The target is a PPPDE domain-containing protein from Gloeophyllaceae.

Target sequence: MPAVYIAHYGHPLLKGAKHWAILVSSGPKDFIAYQITGSTHTYEVKPPEESRPETSNTYMGMVEVGRIEENQRQAFERIALANPVTRGSVSWNCQNWVIEVLSAAKAAGLGIAAYSLQELQGRLAEATK

Starting binder: DNAHIQYVDEENAKKLTKEKLKEIIKDLKEDFGQDVKVYLVSKEKKVLAINPDGSLAAVPEEEKEVVLELYEKQ

Co-folded model of the target and the binder:
Amino acid sequence: MPAVYIAHYGHPLLKGAKHWAILVSSGPKDFIAYQITGSTHTYEVKPPEESRPETSNTYMGMVEVGRIEENQRQAFERIALANPVTRGSVSWNCQNWVIEVLSAAKAAGLGIAAYSLQELQGRLAEATK
Amino acid sequence: DNAHIQYVDEENAKKLTKEKLKEIIKDLKEDFGQDVKVYLVSKEKKVLAINPDGSLAAVPEEEKEVVLELYEKQ
């Protein structure tokens, strides 16, 4: 069963919200990443892309948030790509997008947990390498 | 936007060189998918912007007020 993770990216000497991506395992060390790009006024959902997070100098760790069936990969991808971005709000960013996608995936019956923002931030802080 | 705004305090800034800051900003831009704004915030609440080349720049007063408000929430 493919595992689903949230990874965070930043630098330990900097404060501020870290970048989050949803990673779905696609092989022993490979993932498909789901994330948004842009800023408050320009957010867009990125096309799904292959990811090896440990090759990034800003990768700070990840947490497992669920497992899906192999035949559910397209259902998860459809949910992620369909989740709208919010523009023009200083209180909404990539972390909120991730929370919304996880909630929608759980509501669709996928083996993915939903979290509050604070819960997932805490789990990622504990998993920081 | 907090995904695009990062901060360094004076203590952590002492652990970095201009060249390391430039490298960090480049790496963050690659993974965030956009330019990242980084600010140095002093104990006296002075705010400087860190340019992509690692150099420091003055910050307009209106921008400083927004940056400090967000910094205090982190």

All structures and binding effects here are model predictions, and none has been measured in an experiment.

Does Ala3Glu + Asn12Gln cost us anything in binding? Yes, predicted binding drops, and the starting binder remains the current lead. In the binder's opening loop, Ala3 only grazes target Tyr43, while Glu3 rests against target Ser39 and Tyr43 and hydrogen-bonds to target Thr40. In the first helix, however, the longer Gln12 loses the packing and backbone hydrogen bond that Asn12 has with target Leu13. That loss may outweigh the gain, though the pair cannot be separated.

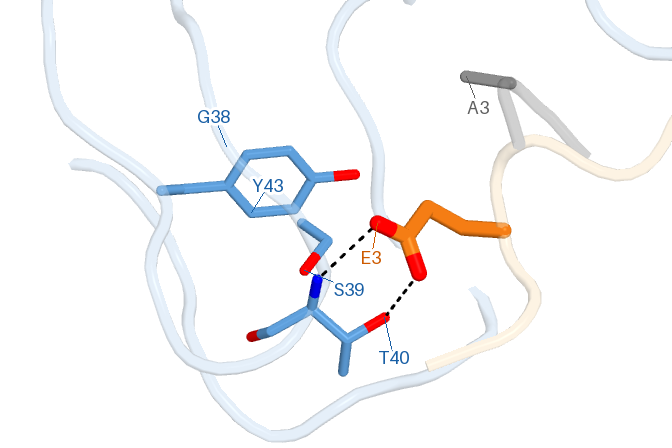
Ala3Glu near target Ser39, Thr40 and Tyr43, with the old binder laid onto the new pose, the old side chain gray, the new one orange and target residues blue. Each close-up shows one of several predicted models, with close polar atoms joined by dashes; a bond that most other predictions lack is treated as absent in the text.

Would Leu16Ala + Ile24Leu help or hurt the interaction? It is predicted to hurt badly, so neither is kept. Shrinking the binder's loop residue Leu16 to alanine all but removes its contact with target Leu13. In the second helix, Leu24 keeps isoleucine's contact with target His11 and adds target Leu14, but binder Val8 and Leu28 lose their original partners. Less nonpolar cover for target Leu13 is a plausible cause, although either substitution could contribute.

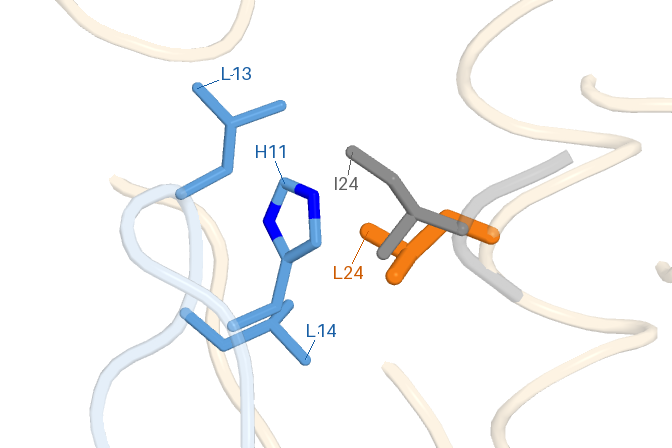
Ile24Leu beside target His11, Leu13 and Leu14.

Is Val38Ile a gain or a loss for binding? Seemingly neither: the prediction is a wash, and valine stays. On the binder's second strand, Val38 hardly reaches target Leu14. Isoleucine's extra carbon closes the gap, but the added contact brings no clear benefit.

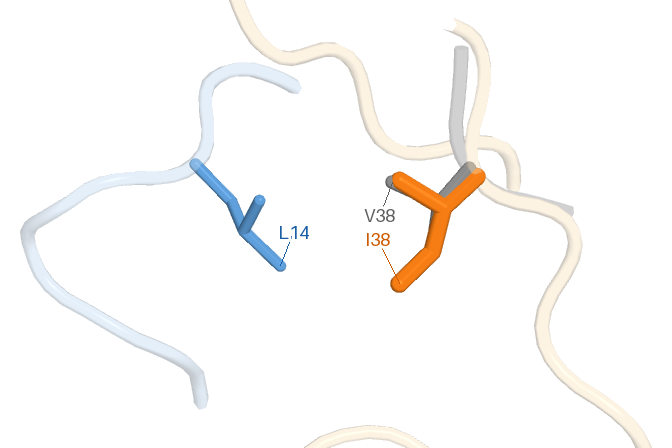
Val38Ile next to target Leu14.

Does Phe32Asn hurt or help? Neither, in the model, so the current lead stands. Phe32, in the binder's second helix, lies against target Tyr9 and His19, and the smaller, polar asparagine keeps only His19. An aromatic ring here appears dispensable.

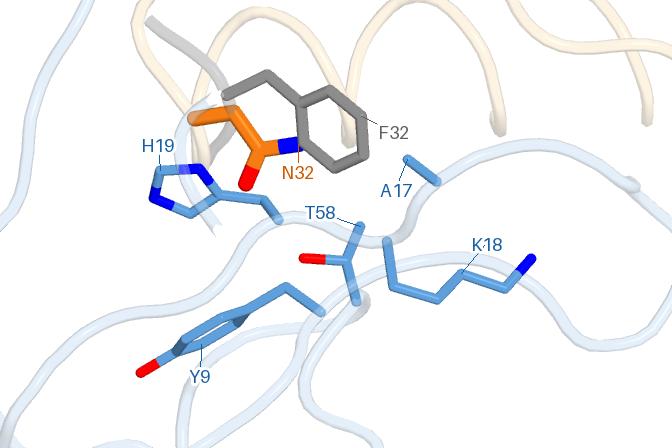
Phe32Asn among target Tyr9, His19 and their neighbors.

Does the Tyr71Arg variant hold the target more tightly? Seemingly not; its predicted grip is similar, and it is set aside. Tyr71, in the binder's third helix, leans on target Lys15, whereas the positively charged arginine finds no lasting partner. Binder Asp9 forms a salt bridge with that lysine, which may compensate.

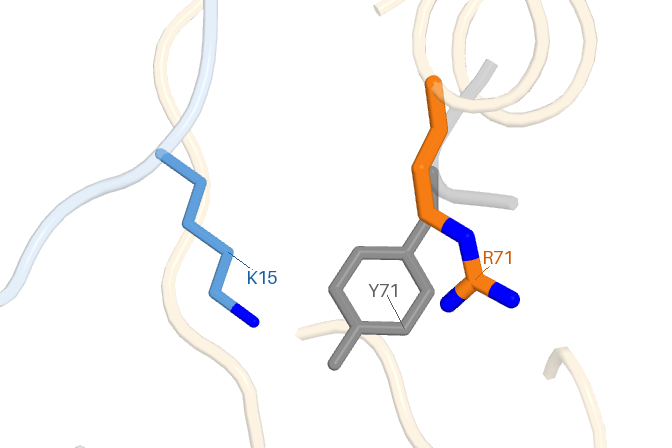
Tyr71Arg and target Lys15.

What is the verdict on Val8Ile: a help, a hindrance or neither? Neither, really, as predicted binding holds level and the current lead is unchanged. On the binder's first strand, both residues nestle against target Leu14. Both are nonpolar and branch close to the backbone, a shape that suits strands, so they seem to do the same job.

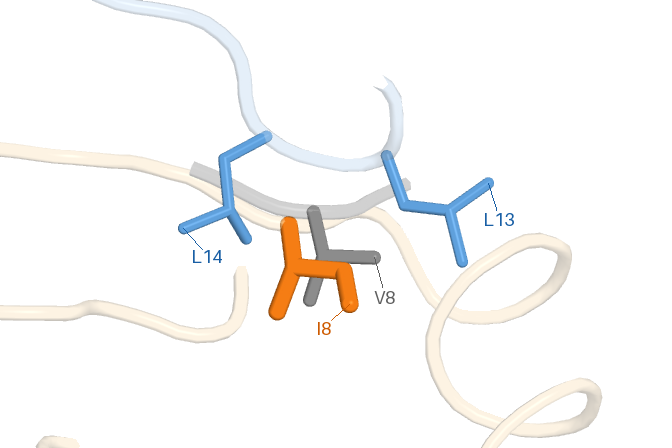
Val8Ile beside target Leu13 and Leu14.

Does Asp27Thr cost us any binding? Yes, the predicted loss is large, and aspartate stays. From the binder's second helix, Asp27 hydrogen-bonds to target Asn57. Threonine touches target Asn57 and Thr58 without making that bond, and the binder's first strand loses some packing on target Leu14 and Gly16. The carboxylate may help position the helix, and threonine's branched side chain is also less suited to helices.

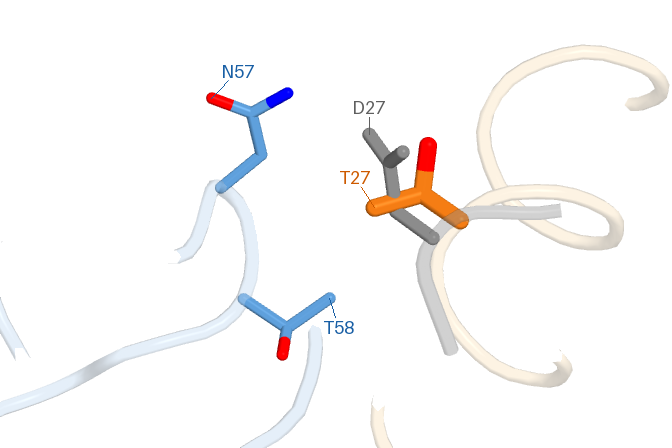
Asp27Thr facing target Asn57 and Thr58.

Would Val38Trp help or hurt? The model says it hurts a great deal, so it is dropped. Unlike valine, tryptophan makes full contact with target Leu14, while binder Phe32 loses target Tyr9. Those changes alone hardly explain the result. Since isoleucine is tolerated here, the bulky ring probably crowds its surroundings.

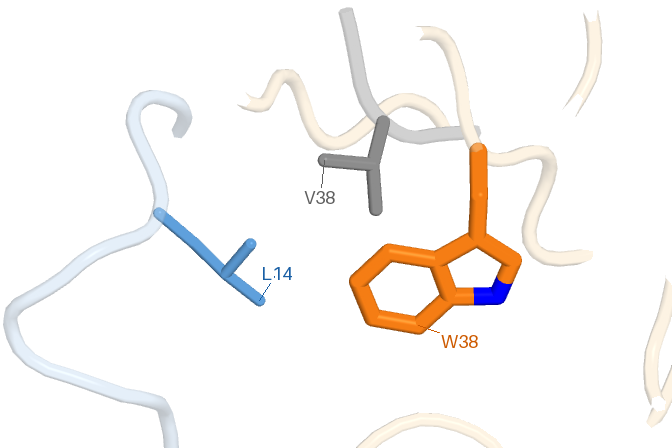
Val38Trp next to target Leu14.

Is Ile24Gln a gain or a loss? It looks like a wash in the prediction, and isoleucine stays. Glutamine preserves the binder's contact with target His11, reaches target Thr58 and hydrogen-bonds to the backbone of target Gly10. Meanwhile, binder Asn12 and Asp31 lose hydrogen bonds to target Leu13 and Ser56, respectively. The position accepts a polar residue, perhaps because these trades cancel.

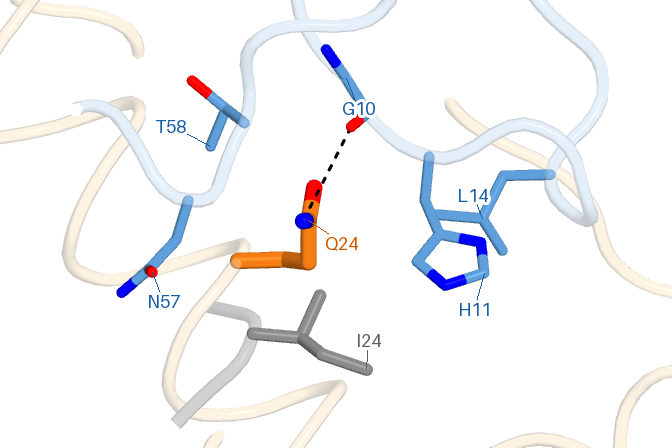
Ile24Gln near target Gly10, His11 and Thr58.

Does Asn2Asp hurt or help the binder? Neither, by prediction, so it is not carried forward. Asn2, in the opening loop, has no consistent target contact. Aspartate settles against target Ser39 and hydrogen-bonds to the backbone of target Thr40, but a bond so near a chain end may be too easily replaced by water to matter.

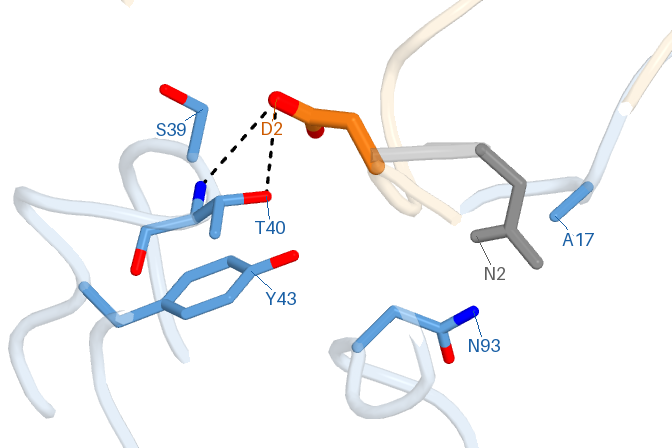
Asn2Asp near target Ser39, Thr40 and Tyr43.

Does the Gln6Asp variant hold on more tightly? Seemingly yes: predicted binding improves, and it becomes the current lead. On the binder's first strand, Gln6 touches target Leu14 and Gly16 and hydrogen-bonds to the backbone of target Ala17. The shorter aspartate keeps the Leu14 contact and bonds to the Gly16 backbone instead.

The pose shifts too. Binder Asp9 forms a salt bridge with target Lys15, binder Asn2 bonds to target Thr42 and binder Asp31 to the backbone of target Thr58, although binder Val8 leaves target Leu14. The benefit may come from this overall reseating as much as from the aspartate's own bond.

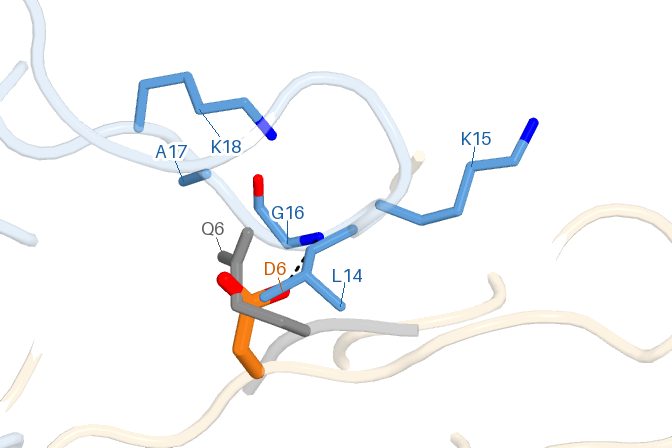
Gln6Asp along the target loop from Leu14 to Lys18.

Is Tyr7Phe a help, a hindrance or neither? A predicted help, and it joins Asp6 in the current lead. Both rings, on the binder's first strand, lie against target Lys15 and Gly16, and both residues make a backbone-to-backbone hydrogen bond with that lysine. Since only a hydroxyl is removed, these contacts do not explain the gain. Subtle repositioning may contribute: binder Val8 returns to target Leu14 and binder Phe32 picks up target Thr37 and Lys18, though the second helix loses some contacts with target Ser56 and Thr58.

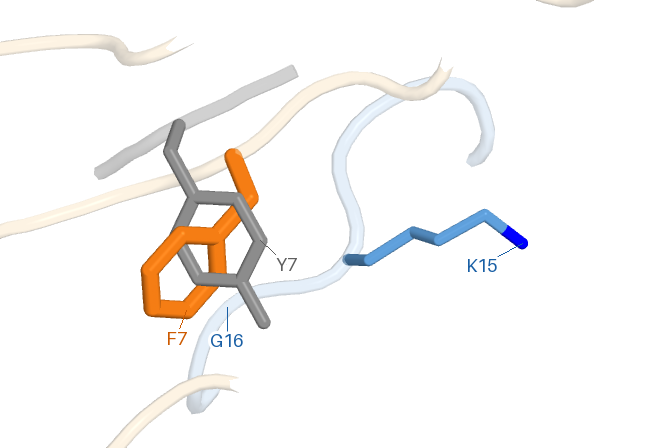
Tyr7Phe against target Lys15 and Gly16.

Does Phe7Gln cost us anything? Yes, predicted binding falls sharply, and phenylalanine stays. Glutamine retains the backbone hydrogen bond to target Lys15 but loses the ring's packing on target Lys15 and Gly16. Binder Phe32 and Gln34 also lose contacts with target Gly38. A broad aromatic surface seems to support this part of the interface better than a flexible polar chain.

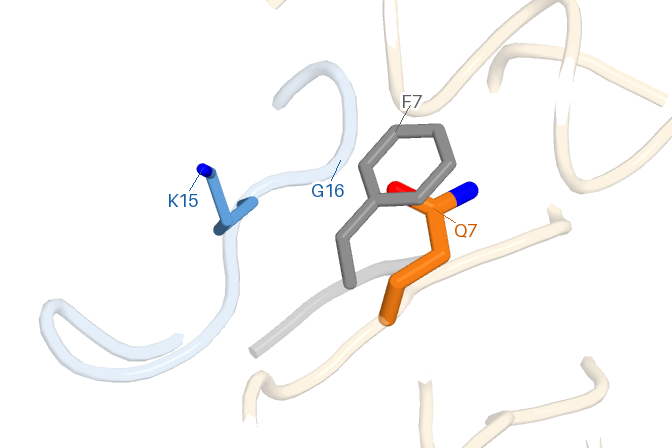
Phe7Gln beside target Lys15 and Gly16.

Would Val8Thr help or hurt? It is expected to hurt severely, so the current lead stands. Threonine is about valine's size, with a hydroxyl replacing a methyl. It gains a hydrogen bond to the backbone of target Leu13 but gives up the packing on target Leu14. With isoleucine tolerated earlier, the likely lesson is that this binder position needs to be nonpolar.

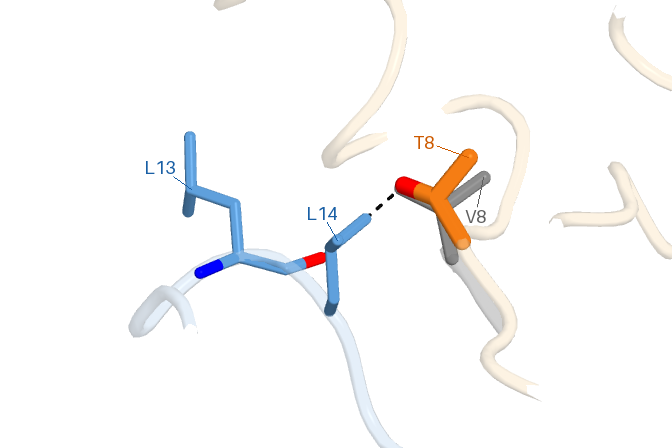
Val8Thr beside target Leu13 and Leu14.

Is Val8Ile + Phe32Leu a gain or a loss? A predicted gain, and both enter the current lead. Binder Ile8 keeps valine's contact with target Leu14. Leu32 stays on target His19 but gives up phenylalanine's contact with target Lys18 and its backbone bonds to target Thr37 and Gly38. Nearby, binder Leu28 now packs against target Thr58 and binder Asp31 against target Ser56, while binder Phe7 loses its side-chain contacts. The second helix may sit better this way. Val8Ile alone is neutral in the starting binder, but that is a different background, so neither substitution can claim the credit.

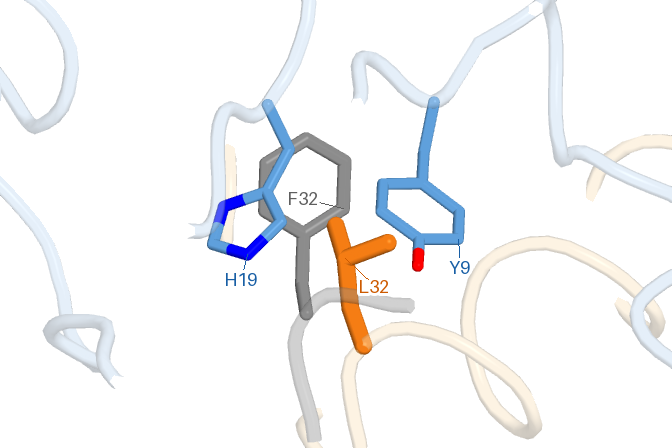
Phe32Leu near target Tyr9 and His19, with the old binder laid onto the new pose.

Does Leu16Asn + Leu28Met hurt or help? It hurts predicted binding, and neither is kept. In the second helix, Met28 retains leucine's contacts with target Gly10 and Thr58 and adds target Leu14. But the polar Asn16 only brushes target Leu13, binder Lys15 loses that same leucine, and binder Ile8 leaves target Leu14. As with Leu16Ala, uncovering target Leu13 is a reasonable suspect, though position 16 is never changed alone.

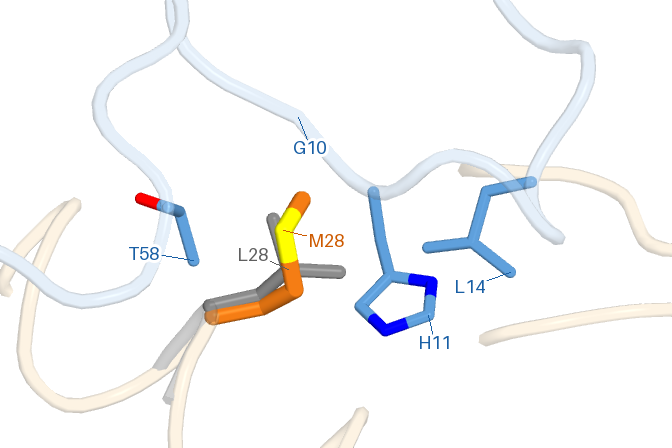
Leu28Met among target Gly10, His11, Leu14 and Thr58.

The best design overall carries Gln6Asp + Tyr7Phe + Val8Ile + Phe32Leu. It is predicted to bind far better than the starting binder, with a confidently modelled interface.

Final binder: DNAHIDFIDEENAKKLTKEKLKEIIKDLKEDLGQDVKVYLVSKEKKVLAINPDGSLAAVPEEEKEVVLELYEKQ

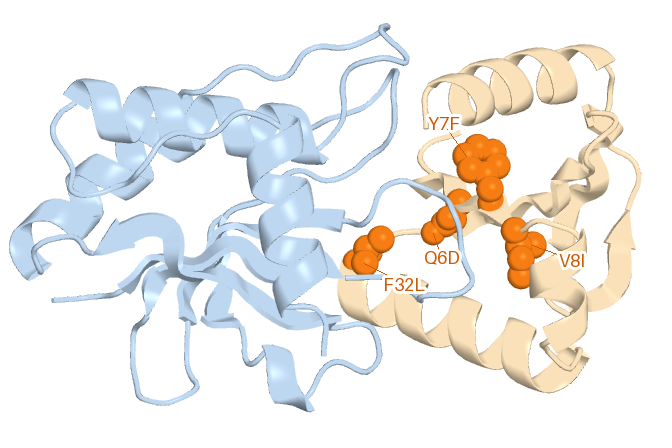
The whole final complex, with the target pale blue, the binder pale orange and the side chains that differ from the start as orange spheres.

The predictions favor a binder whose first strand follows the target loop from Leu13 to Gly16. That means aspartate at binder position 6 to bond to the target backbone, phenylalanine at 7, and valine or isoleucine at 8 against target Leu14. The ring at 7 is favored even though only that residue's backbone bond persists in the final model. Binder Asp9 pairs with target Lys15, while binder Asn12 and Leu16 cover target Leu13 and look worth keeping, on the evidence of paired substitutions.

Along the second helix, the predictions favor Asp27 bonding to target Asn57, with binder Leu28 and Asp31 against target Thr58. Leucine at 32 is enough to meet target His19, and position 24, against target His11, accepts isoleucine or glutamine.

The predictions argue against glutamine at binder position 7, threonine at 8 or 27, tryptophan at 38, and probably small or polar residues at 16. Added contacts in the opening loop bring no clear predicted benefit, and a new hydrogen bond appears to be a poor trade for nonpolar packing on target Leu13 and Leu14.